A surface rich in asparagine and glycine offers a binder little hydrophobic bulk to bury, and its amides must find new hydrogen-bond partners as they shed water. The site considered here, on a carbohydrate binding module family 25 domain-containing protein from Bacillota, posed this problem, with a few aliphatic and aromatic side chains set among polar groups.

The target sequence was: MNSIKPFVYSHPIQGVQVKPLTEDGKKVSILYNGLLAQAGAGEIYLHCGTGDISNWENISDLPMERKSNGWEKTVRLESSRQLNFCFRDGINNWDNNGGANWAYRISG

The starting binder, a nanobody (VHH), was: QVQLQESGGGLVQAGGSLRLSCKASGIILSLYLMTWYRQAPGKERELVALITLEDKTYTVDSVKGRFTISRDNVQNTVYLEMNNLKPEDTAVYYCNANGSGSGGYYWGQGTQVTVSS

Here is the predicted structure of the unmutated complex.
């Protein structure tokens, strides 16, 4: 159970931090500095879906932006309260947190 | 059925060398980003090294210059060559294959490395 404060990056978990950008938590910035960034990937995609961690829905691959502090992508949750995600580069190297992936849950 | 089997661990004196192997069956290792992790008693599992599909490698600072990850696609095996071993390298070493988000992940059962002073 993760308690994530708005407008502040979470503590890093395996190179991943999240920062809610709205008080309702529906807009979130994901910052990535995990395995693919360590390996020097030239492009990184956020591979994400909604719903249950064991049955992802609405799967998308979203290109991330390289910034001075890591790779970043902002995502908006419309009707779901949970975003599940992992990462890939342009040639299908994957970082899925050793199989656990990552999840962002809107509290309340 | 997918299996990753680590081998090559053991007891070694400080300054010595070991070569760990991770042999796979049921998957083709060249299609996976492969990692070595280690876990000492009472500590969290930590990354040691990785090798990408295009054979780019990364090792963490604590083992840089001492450990080398490599892959033999004909033998479907990933290696970790460990030189100048130190007591702080004592841990169970695990290999891991990172698949797609839905394609899963595979972990070996681990091999014990013990470095005596």
């Amino acid at each position: 159970m993760n308690s994530i404060k708005p407008f502040v990056y979470s503590h890093p978990i395996q190179g991943v931090q999240v920062k809610p950008l709205t008080e309702d938590g529906k807009k979130v910035s994901i910052l990535y500095n995990g395995l693919l960034a360590q390996a020097g990937a030239g492009e990184i995609y956020l591979h994400c879906g909604t719903g249950d961690i064991s049955n992802w829905e609405n799967i998308s691959d979203l290109p991330m932006e390289r910034k001075s502090n890591g790779w970043e992508k902002t995502v908006r949750l419309e009707s779901s309260r949970q975003l599940n995600f992992c990462f890939r580069d342009g040639i299908n190297n994957w970082d899925n947190n050793g199989g656990a992936n990552w999840a962002y849950r809107i509290s309340g | 059925q997918v299996q990753l089997q680590e081998s090559g661990g053991g007891l070694v004196q400080a300054g010595g060398s070991l070569r760990l192997s991770c042999k796979a069956s049921g998957i083709i290792l060249s299609l996976y980003l492969m990692t070595w992790y280690r876990q000492a008693p009472g500590k969290e599992r930590e990354l040691v090294a990785l090798i990408t599909l295009e054979d780019k490698t990364y090792t963490v600072d604590s083992v840089k210059g001492r450990f080398t990850i490599s892959r033999d696609n004909v033998q479907n095996t990933v290696y970790l060559e460990m030189n100048n071993l130190k007591p702080e390298d004592t841990a169970v070493y695990y290999c891991n294959a990172n698949g797609s988000g839905s394609g899963g992940y595979y972990w070996g059962q681990g091999t014990q490395v013990t470095v005596s002073s």

Residues were numbered sequentially along each chain, without an antibody numbering scheme. All structures and changes in binding were computational predictions, not experimental observations. Each variant was made from, and compared with, the parent sequence, meaning the best design up to that point.

## Variant 1: positions 52 and 53

The CDR2 changes p.Thr52Leu/p.Leu53Val were predicted to be neutral. Leu52 retained the threonine's contact with target Asn93 and also reached target Ala39. Val53, like the leucine before it, lay against Asn93 and hydrogen-bonded to it through the binder's main chain, an interaction that needs no particular side chain. The added contact brought no evident advantage, and the parent sequence was kept.

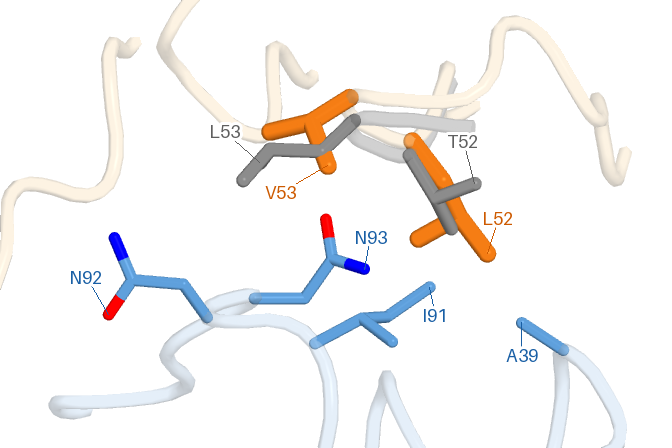
The changes p.Thr52Leu/p.Leu53Val are shown with old side chains in gray, new ones in orange, and target Ala39, Ile91, Asn92 and Asn93 in blue. Throughout, dashed lines are the polar contacts of just the one model drawn; some don't hold up in repeat predictions, and the text doesn't count them.

## Variant 2: positions 54 and 100

With p.Glu54Val/p.Ser100Ile, the modelled interface deteriorated sharply. In the parent sequence, CDR2 Glu54 hydrogen-bonded to target Asn93 and rested on Ile91, while CDR3 Ser100 lay against target Trp94. Valine cannot supply that bond, and isoleucine may have crowded the indole, but the variant could not be placed reliably enough to examine either explanation.

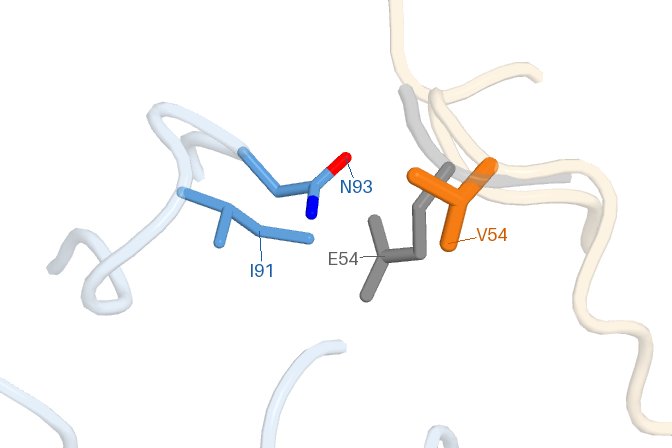
The change p.Glu54Val is shown beside target Ile91 and Asn93.

## Variant 3: positions 56 and 99

The pair p.Lys56Arg/p.Gly99Asn was predicted to be neutral and was not retained. CDR2 Lys56 had hydrogen-bonded to the backbone of target Ala39 and Gly40, which arginine only grazed, while the new CDR3 Asn99 bonded to target Asn92. Nearby, binder Asn98 replaced Gly104 as the partner of target Asn96, and binder Tyr105 bonded to the backbone of target Gly98 and Gly99 as binder Trp107 lost its bond there. Gains and losses appeared to cancel.

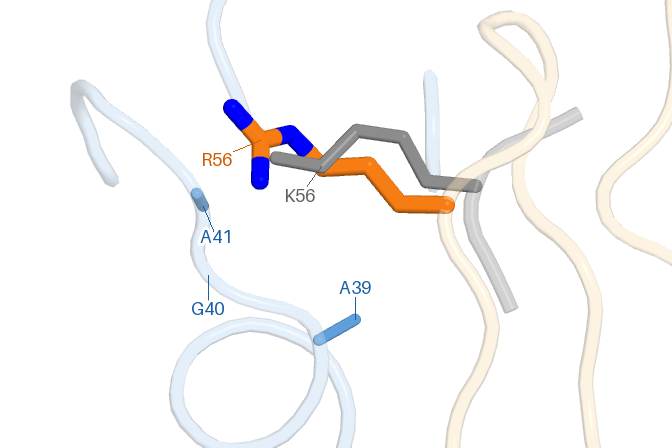
The change p.Lys56Arg is shown with target Ala39, Gly40 and Ala41.

## Variant 4: positions 33 and 58

The combination p.Leu33Val/p.Tyr58Leu was predicted to be strongly deleterious. CDR1 Leu33 had contacted target Asn93, and CDR2 Tyr58 had both packed against and hydrogen-bonded to target Gln38. Valine shortened the first side chain, and leucine removed the ring and hydroxyl of the second. Either loss could have mattered, and no dependable binding geometry emerged to distinguish them.

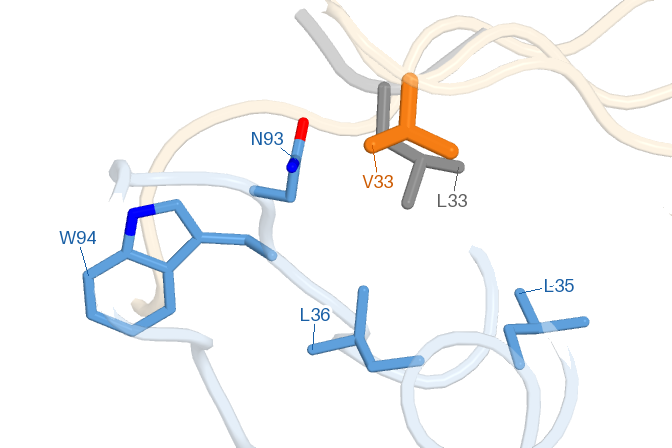
The change p.Leu33Val is shown among target Leu35, Leu36, Asn93 and Trp94.

## Variant 5: positions 54 and 99

The modelled interface deteriorated markedly with p.Glu54Arg/p.Gly99Leu. Binder Glu54 sat near target Asp89, so reversing its charge might have relieved a repulsion. Arg54, however, formed no salt bridge and lost the hydrogen bond to target Asn93, keeping only the Ile91 contact. In CDR3, Leu99 gained a main-chain bond to target Asn96, which was perhaps outweighed by that loss or by the removal of a flexible glycine.

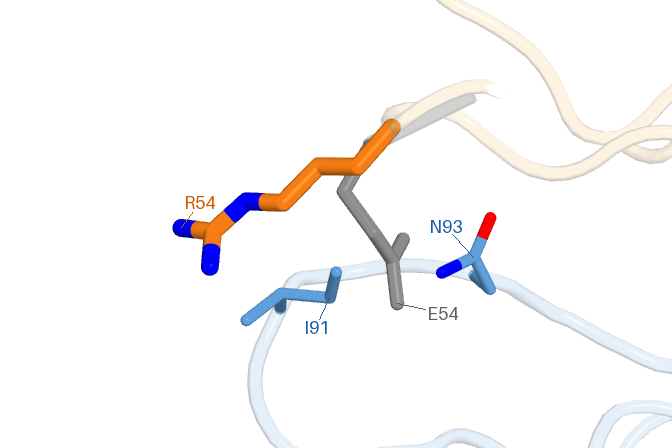
The change p.Glu54Arg is shown next to target Ile91 and Asn93.

## Variant 6: positions 101 and 105

The CDR3 changes p.Gly101Pro/p.Tyr105Phe were predicted to be beneficial, and both entered the parent sequence. Gly101 had scarcely reached target Cys86 and Trp94, whereas proline packed against target His47 and Trp94. Its ring suits aromatic surfaces and may also have stiffened the loop. Phe105 preserved the tyrosine's packing on target Gly98 and Gly99, suggesting that the hydroxyl was dispensable. Binder Gly104 lost its main-chain bond to target Asn96, and neither change was tested alone.

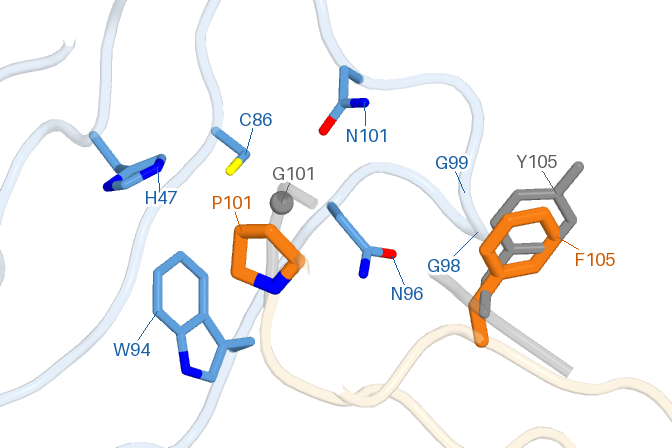
The changes p.Gly101Pro/p.Tyr105Phe are shown with target residues including His47, Trp94, Gly98 and Gly99.

## Variant 7: positions 58 and 100

Against the updated parent sequence, p.Tyr58Glu/p.Ser100Thr was predicted to be highly deleterious, and the binder's placement became uncertain. Glutamate put a charge where an aromatic ring had met target Gln38, and threonine added a methyl branch beside target Trp94. Both can form hydrogen bonds, so polarity alone seemed insufficient at one or both positions.

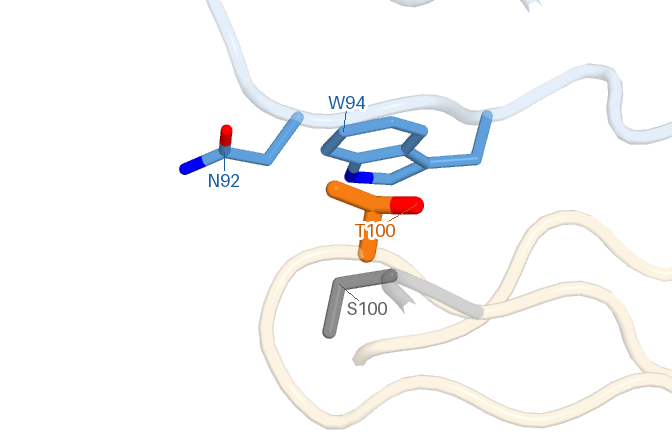
The change p.Ser100Thr is shown near target Asn92 and Trp94, with the variant superimposed on the pose of the parent sequence.

## Variant 8: positions 58 and 100

Truncating the same residues, in p.Tyr58Gly/p.Ser100Ala, made the modelled interface deteriorate severely. Glycine removed the whole side chain that had engaged target Gln38, and alanine removed the hydroxyl near target Trp94. No credible complex was obtained. Since neither change added bulk, lost interactions or altered loop conformation were likelier causes than crowding.

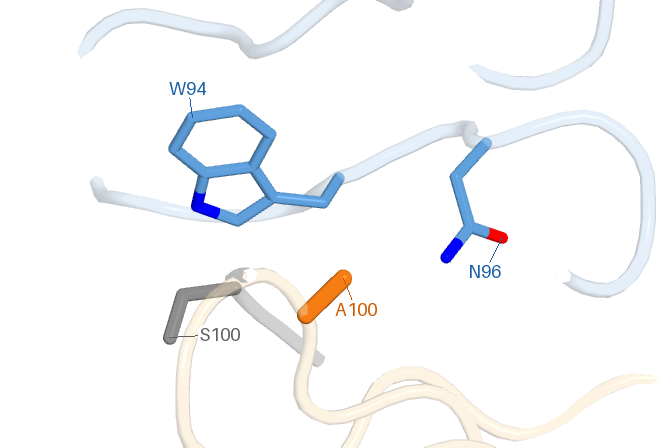
The change p.Ser100Ala is shown beside target Trp94 and Asn96.

## Variant 9: positions 50 and 52

The conservative CDR2 changes p.Leu50Ile/p.Thr52Ser were predicted to be strongly deleterious. Ile50 still met target Leu35, but Ser52, lacking threonine's methyl group, had little remaining contact with target Asn93. Moving the branch point at position 50 may also have disturbed the fit, although the contacts hardly explained so large an effect.

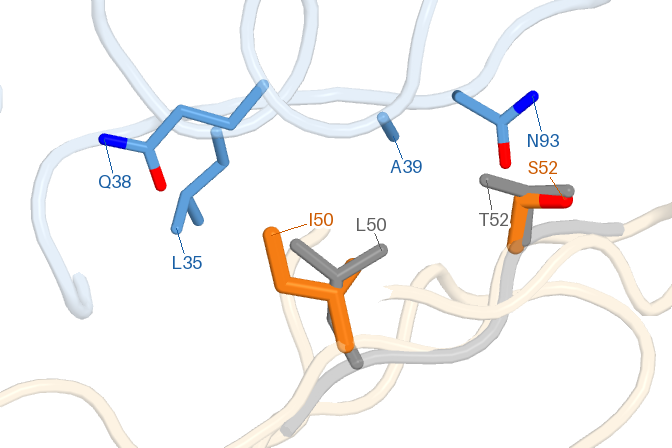
The changes p.Leu50Ile/p.Thr52Ser are shown with target Leu35, Gln38, Ala39 and Asn93.

## Variant 10: positions 53 and 98

With p.Leu53Ile/p.Asn98Gln the modelled interface improved, and both changes were carried forward. CDR3 Asn98 had only brushed the target. Glutamine, longer by a methylene, packed against target Asn96 and hydrogen-bonded to the backbone of Asn96, Asn97 and Gly98, apparently because its amide could now reach that loop. In CDR2, Ile53 kept the leucine's interactions with target Asn93 and added contact with Ile91. Either gain may have contributed.

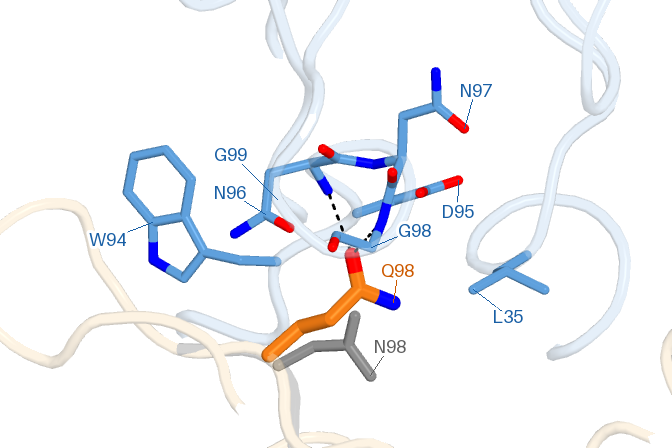
The change p.Asn98Gln is shown with target Leu35 and the segment from Trp94 to Gly99.

## Variant 11: positions 52 and 54

Introduced into this new parent sequence, p.Thr52Tyr/p.Glu54Ala was predicted to be severely deleterious. Tyr52 kept contact with target Asn93, reached Leu36 and Ala39, and bonded to the Leu35 backbone. Ala54, however, lost the bond to target Asn93 and most contact with Ile91. Bonds from binder Lys56 to target Gly40 and from binder Tyr58 to target Gln38 also disappeared, suggesting that the large ring may have displaced its CDR2 neighbours.

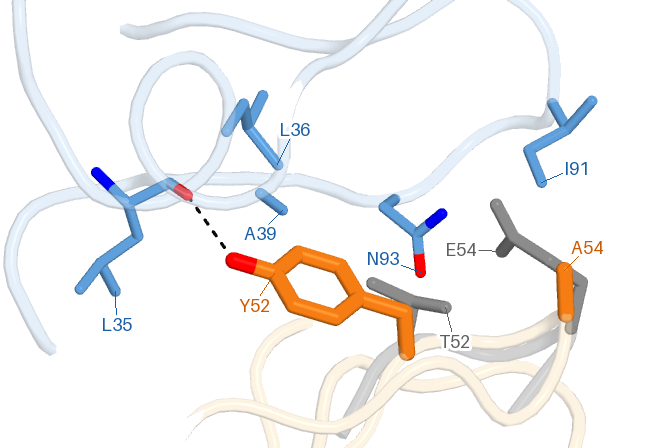
The changes p.Thr52Tyr/p.Glu54Ala are shown among target Leu35, Leu36, Ala39, Ile91 and Asn93.

## Variant 12: positions 53 and 54

The changes p.Ile53Lys/p.Glu54Trp caused a large deterioration of the modelled interface. Lys53 kept the interactions with target Asn93 and exchanged packing on Ile91 for bonds to the backbone of Ile91 and Asn92. Trp54 lay against target Ile91 without reproducing the glutamate's bond to Asn93, and binder Leu33 shifted from target Asn93 to Leu35. The new bonds seemingly did not compensate for a looser fit around Asn93.

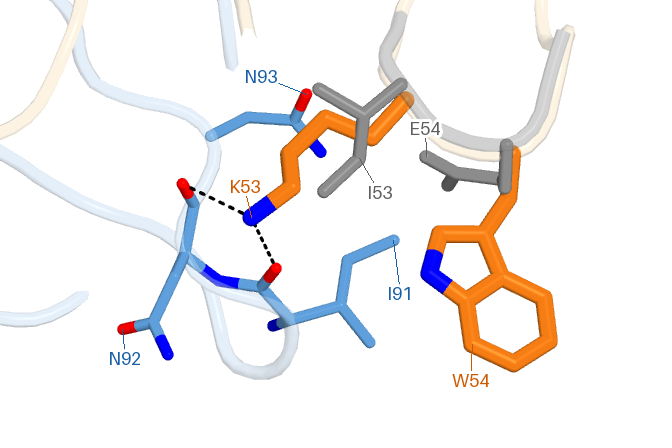
The changes p.Ile53Lys/p.Glu54Trp are shown beside target Ile91, Asn92 and Asn93.

## Variant 13: positions 50 and 100

The double change p.Leu50Tyr/p.Ser100Tyr was predicted to be highly deleterious. Binder Leu50 had made an aliphatic contact with target Leu35, and binder Ser100 already touched target Trp94, so there may have been no room for a phenol ring at one or both sites. The model gave no trustworthy arrangement in which to check this.

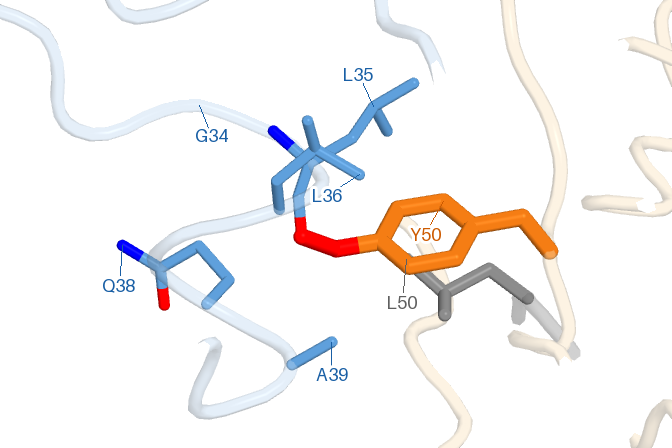
The change p.Leu50Tyr is shown with target Gly34, Leu35, Leu36, Gln38 and Ala39.

## Variant 14: positions 33 and 50

Under p.Leu33Pro/p.Leu50Ile, the modelled interface deteriorated greatly. Pro33 and Ile50 still contacted target Asn93 and Leu35, respectively, and binder Arg45, Tyr58 and Pro101 gained contacts with target Gln14, Ala39 and Trp56. However, binder Gln98 lost its packing on target Asn96 and its bond to Asn97, and binder Phe105 left target Gly98. The changes may thus have acted indirectly, by altering how CDR3 was seated.

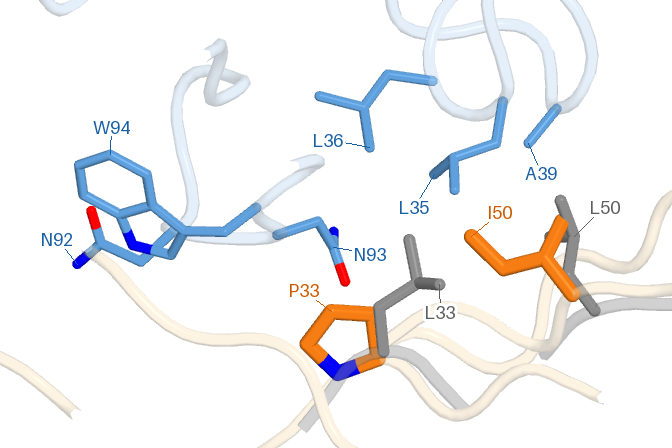
The changes p.Leu33Pro/p.Leu50Ile are shown with target residues including Leu35, Ala39, Asn93 and Trp94.

## Variant 15: positions 54 and 105

For p.Glu54Trp/p.Phe105His, the predicted effect was strongly deleterious. Trp54 again kept contact with target Ile91 but lacked the bond to Asn93. The smaller, more polar His105 covered target Gly99 but no longer Gly98, consistent with exposed glycine backbone suiting a broader ring. New packing of binder Lys56 on target Ala39 evidently did not offset these losses.

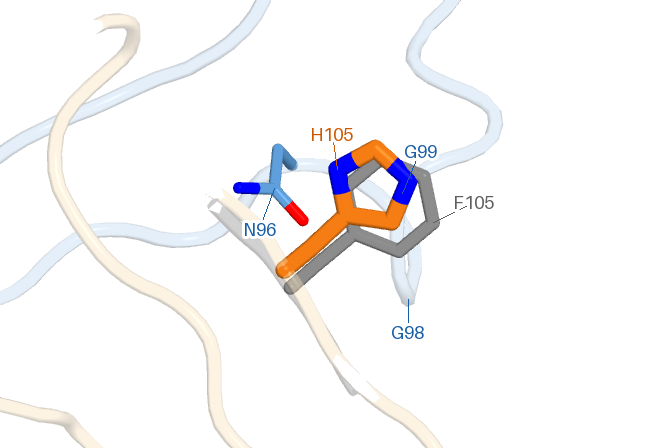
The change p.Phe105His is shown near target Asn96, Gly98 and Gly99.

## Variant 16: positions 53 and 100

The pair p.Ile53Tyr/p.Ser100Leu was predicted to be severely deleterious, leaving no well-defined binding mode. Binder Ile53 had fitted against target Ile91 and Asn93, and binder Ser100 against target Trp94. Both replacements were larger, making steric interference plausible, though the loss of the serine hydroxyl was another possibility.

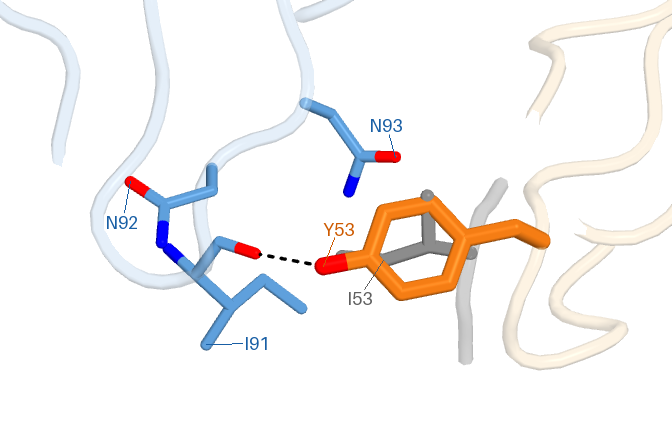
The change p.Ile53Tyr is shown with target Ile91, Asn92 and Asn93.

## Variant 17: positions 58 and 98

The modelled interface deteriorated sharply with p.Tyr58Trp/p.Gln98Lys. Trp58 preserved packing on target Gln38 but not the hydrogen bond. Lys98 lay against target Leu35, abandoning the glutamine's bonds to the target backbone, perhaps because an ammonium group cannot both donate and accept as an amide does. Binder Pro101 gained contact with target Cys86, while binder Trp107 ceased to pack on target Gly98.

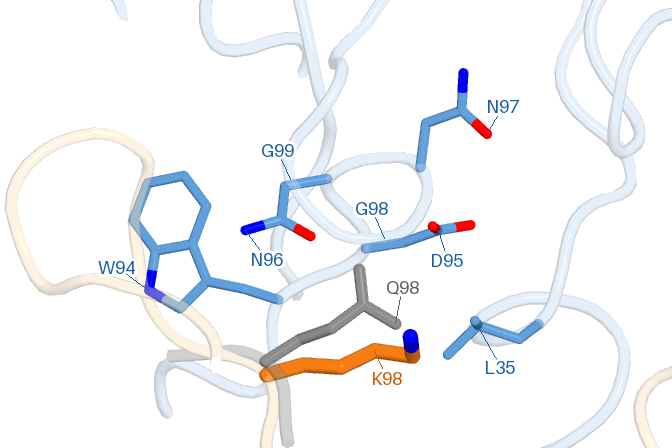
The change p.Gln98Lys is shown with target Leu35 and the segment from Trp94 to Gly99.

## The resulting design and the preferences of the site

The best design was variant 10, which carried p.Leu53Ile/p.Asn98Gln/p.Gly101Pro/p.Tyr105Phe. Its modelled interface was greatly improved over the starting one and was predicted with moderate confidence.

Its sequence was: QVQLQESGGGLVQAGGSLRLSCKASGIILSLYLMTWYRQAPGKERELVALITIEDKTYTVDSVKGRFTISRDNVQNTVYLEMNNLKPEDTAVYYCNAQGSPSGGFYWGQGTQVTVSS

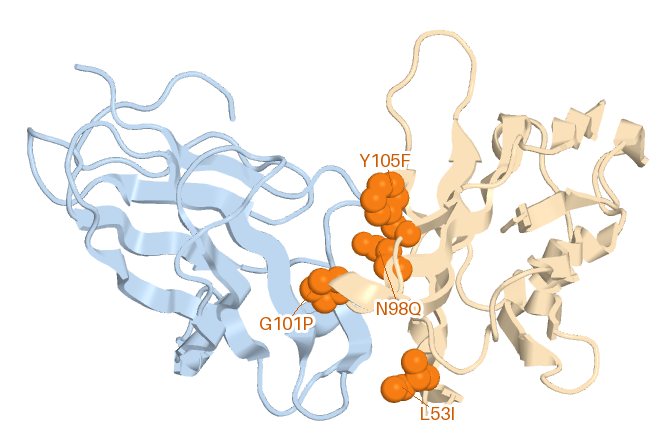
The whole final complex is shown with the target in pale blue, the binder in pale orange, and side chains that differ from the start as orange spheres.

Because changes were always paired, preferences at single positions remained inferences. In CDR3, the predictions favored glutamine at 98 to reach the backbone of target Asn96 to Gly98, proline at 101 against target His47 and Trp94, and phenylalanine at 105 over the target's glycines, supported by framework Trp107. Around target Asn93, they favored binder Leu33, Thr52 and an aliphatic residue at 53, with isoleucine in the best design and the Leu52/Val53 pair tolerated earlier. Binder Leu47 and Leu50 covered target Leu35, and binder Lys56 bonded to the nearby backbone, although arginine appeared in a neutral variant.

Every variant that replaced binder Leu33, Leu50, Glu54, Tyr58 or Ser100 was predicted to be far worse. The predictions therefore favored keeping both leucines, the glutamate that bonded to target Asn93 despite the nearby like charge, the tyrosine ring and hydroxyl at target Gln38, and the small serine against target Trp94. They disfavored trading these close fits and hydrogen bonds for bulk or positive charge, even where new contacts formed.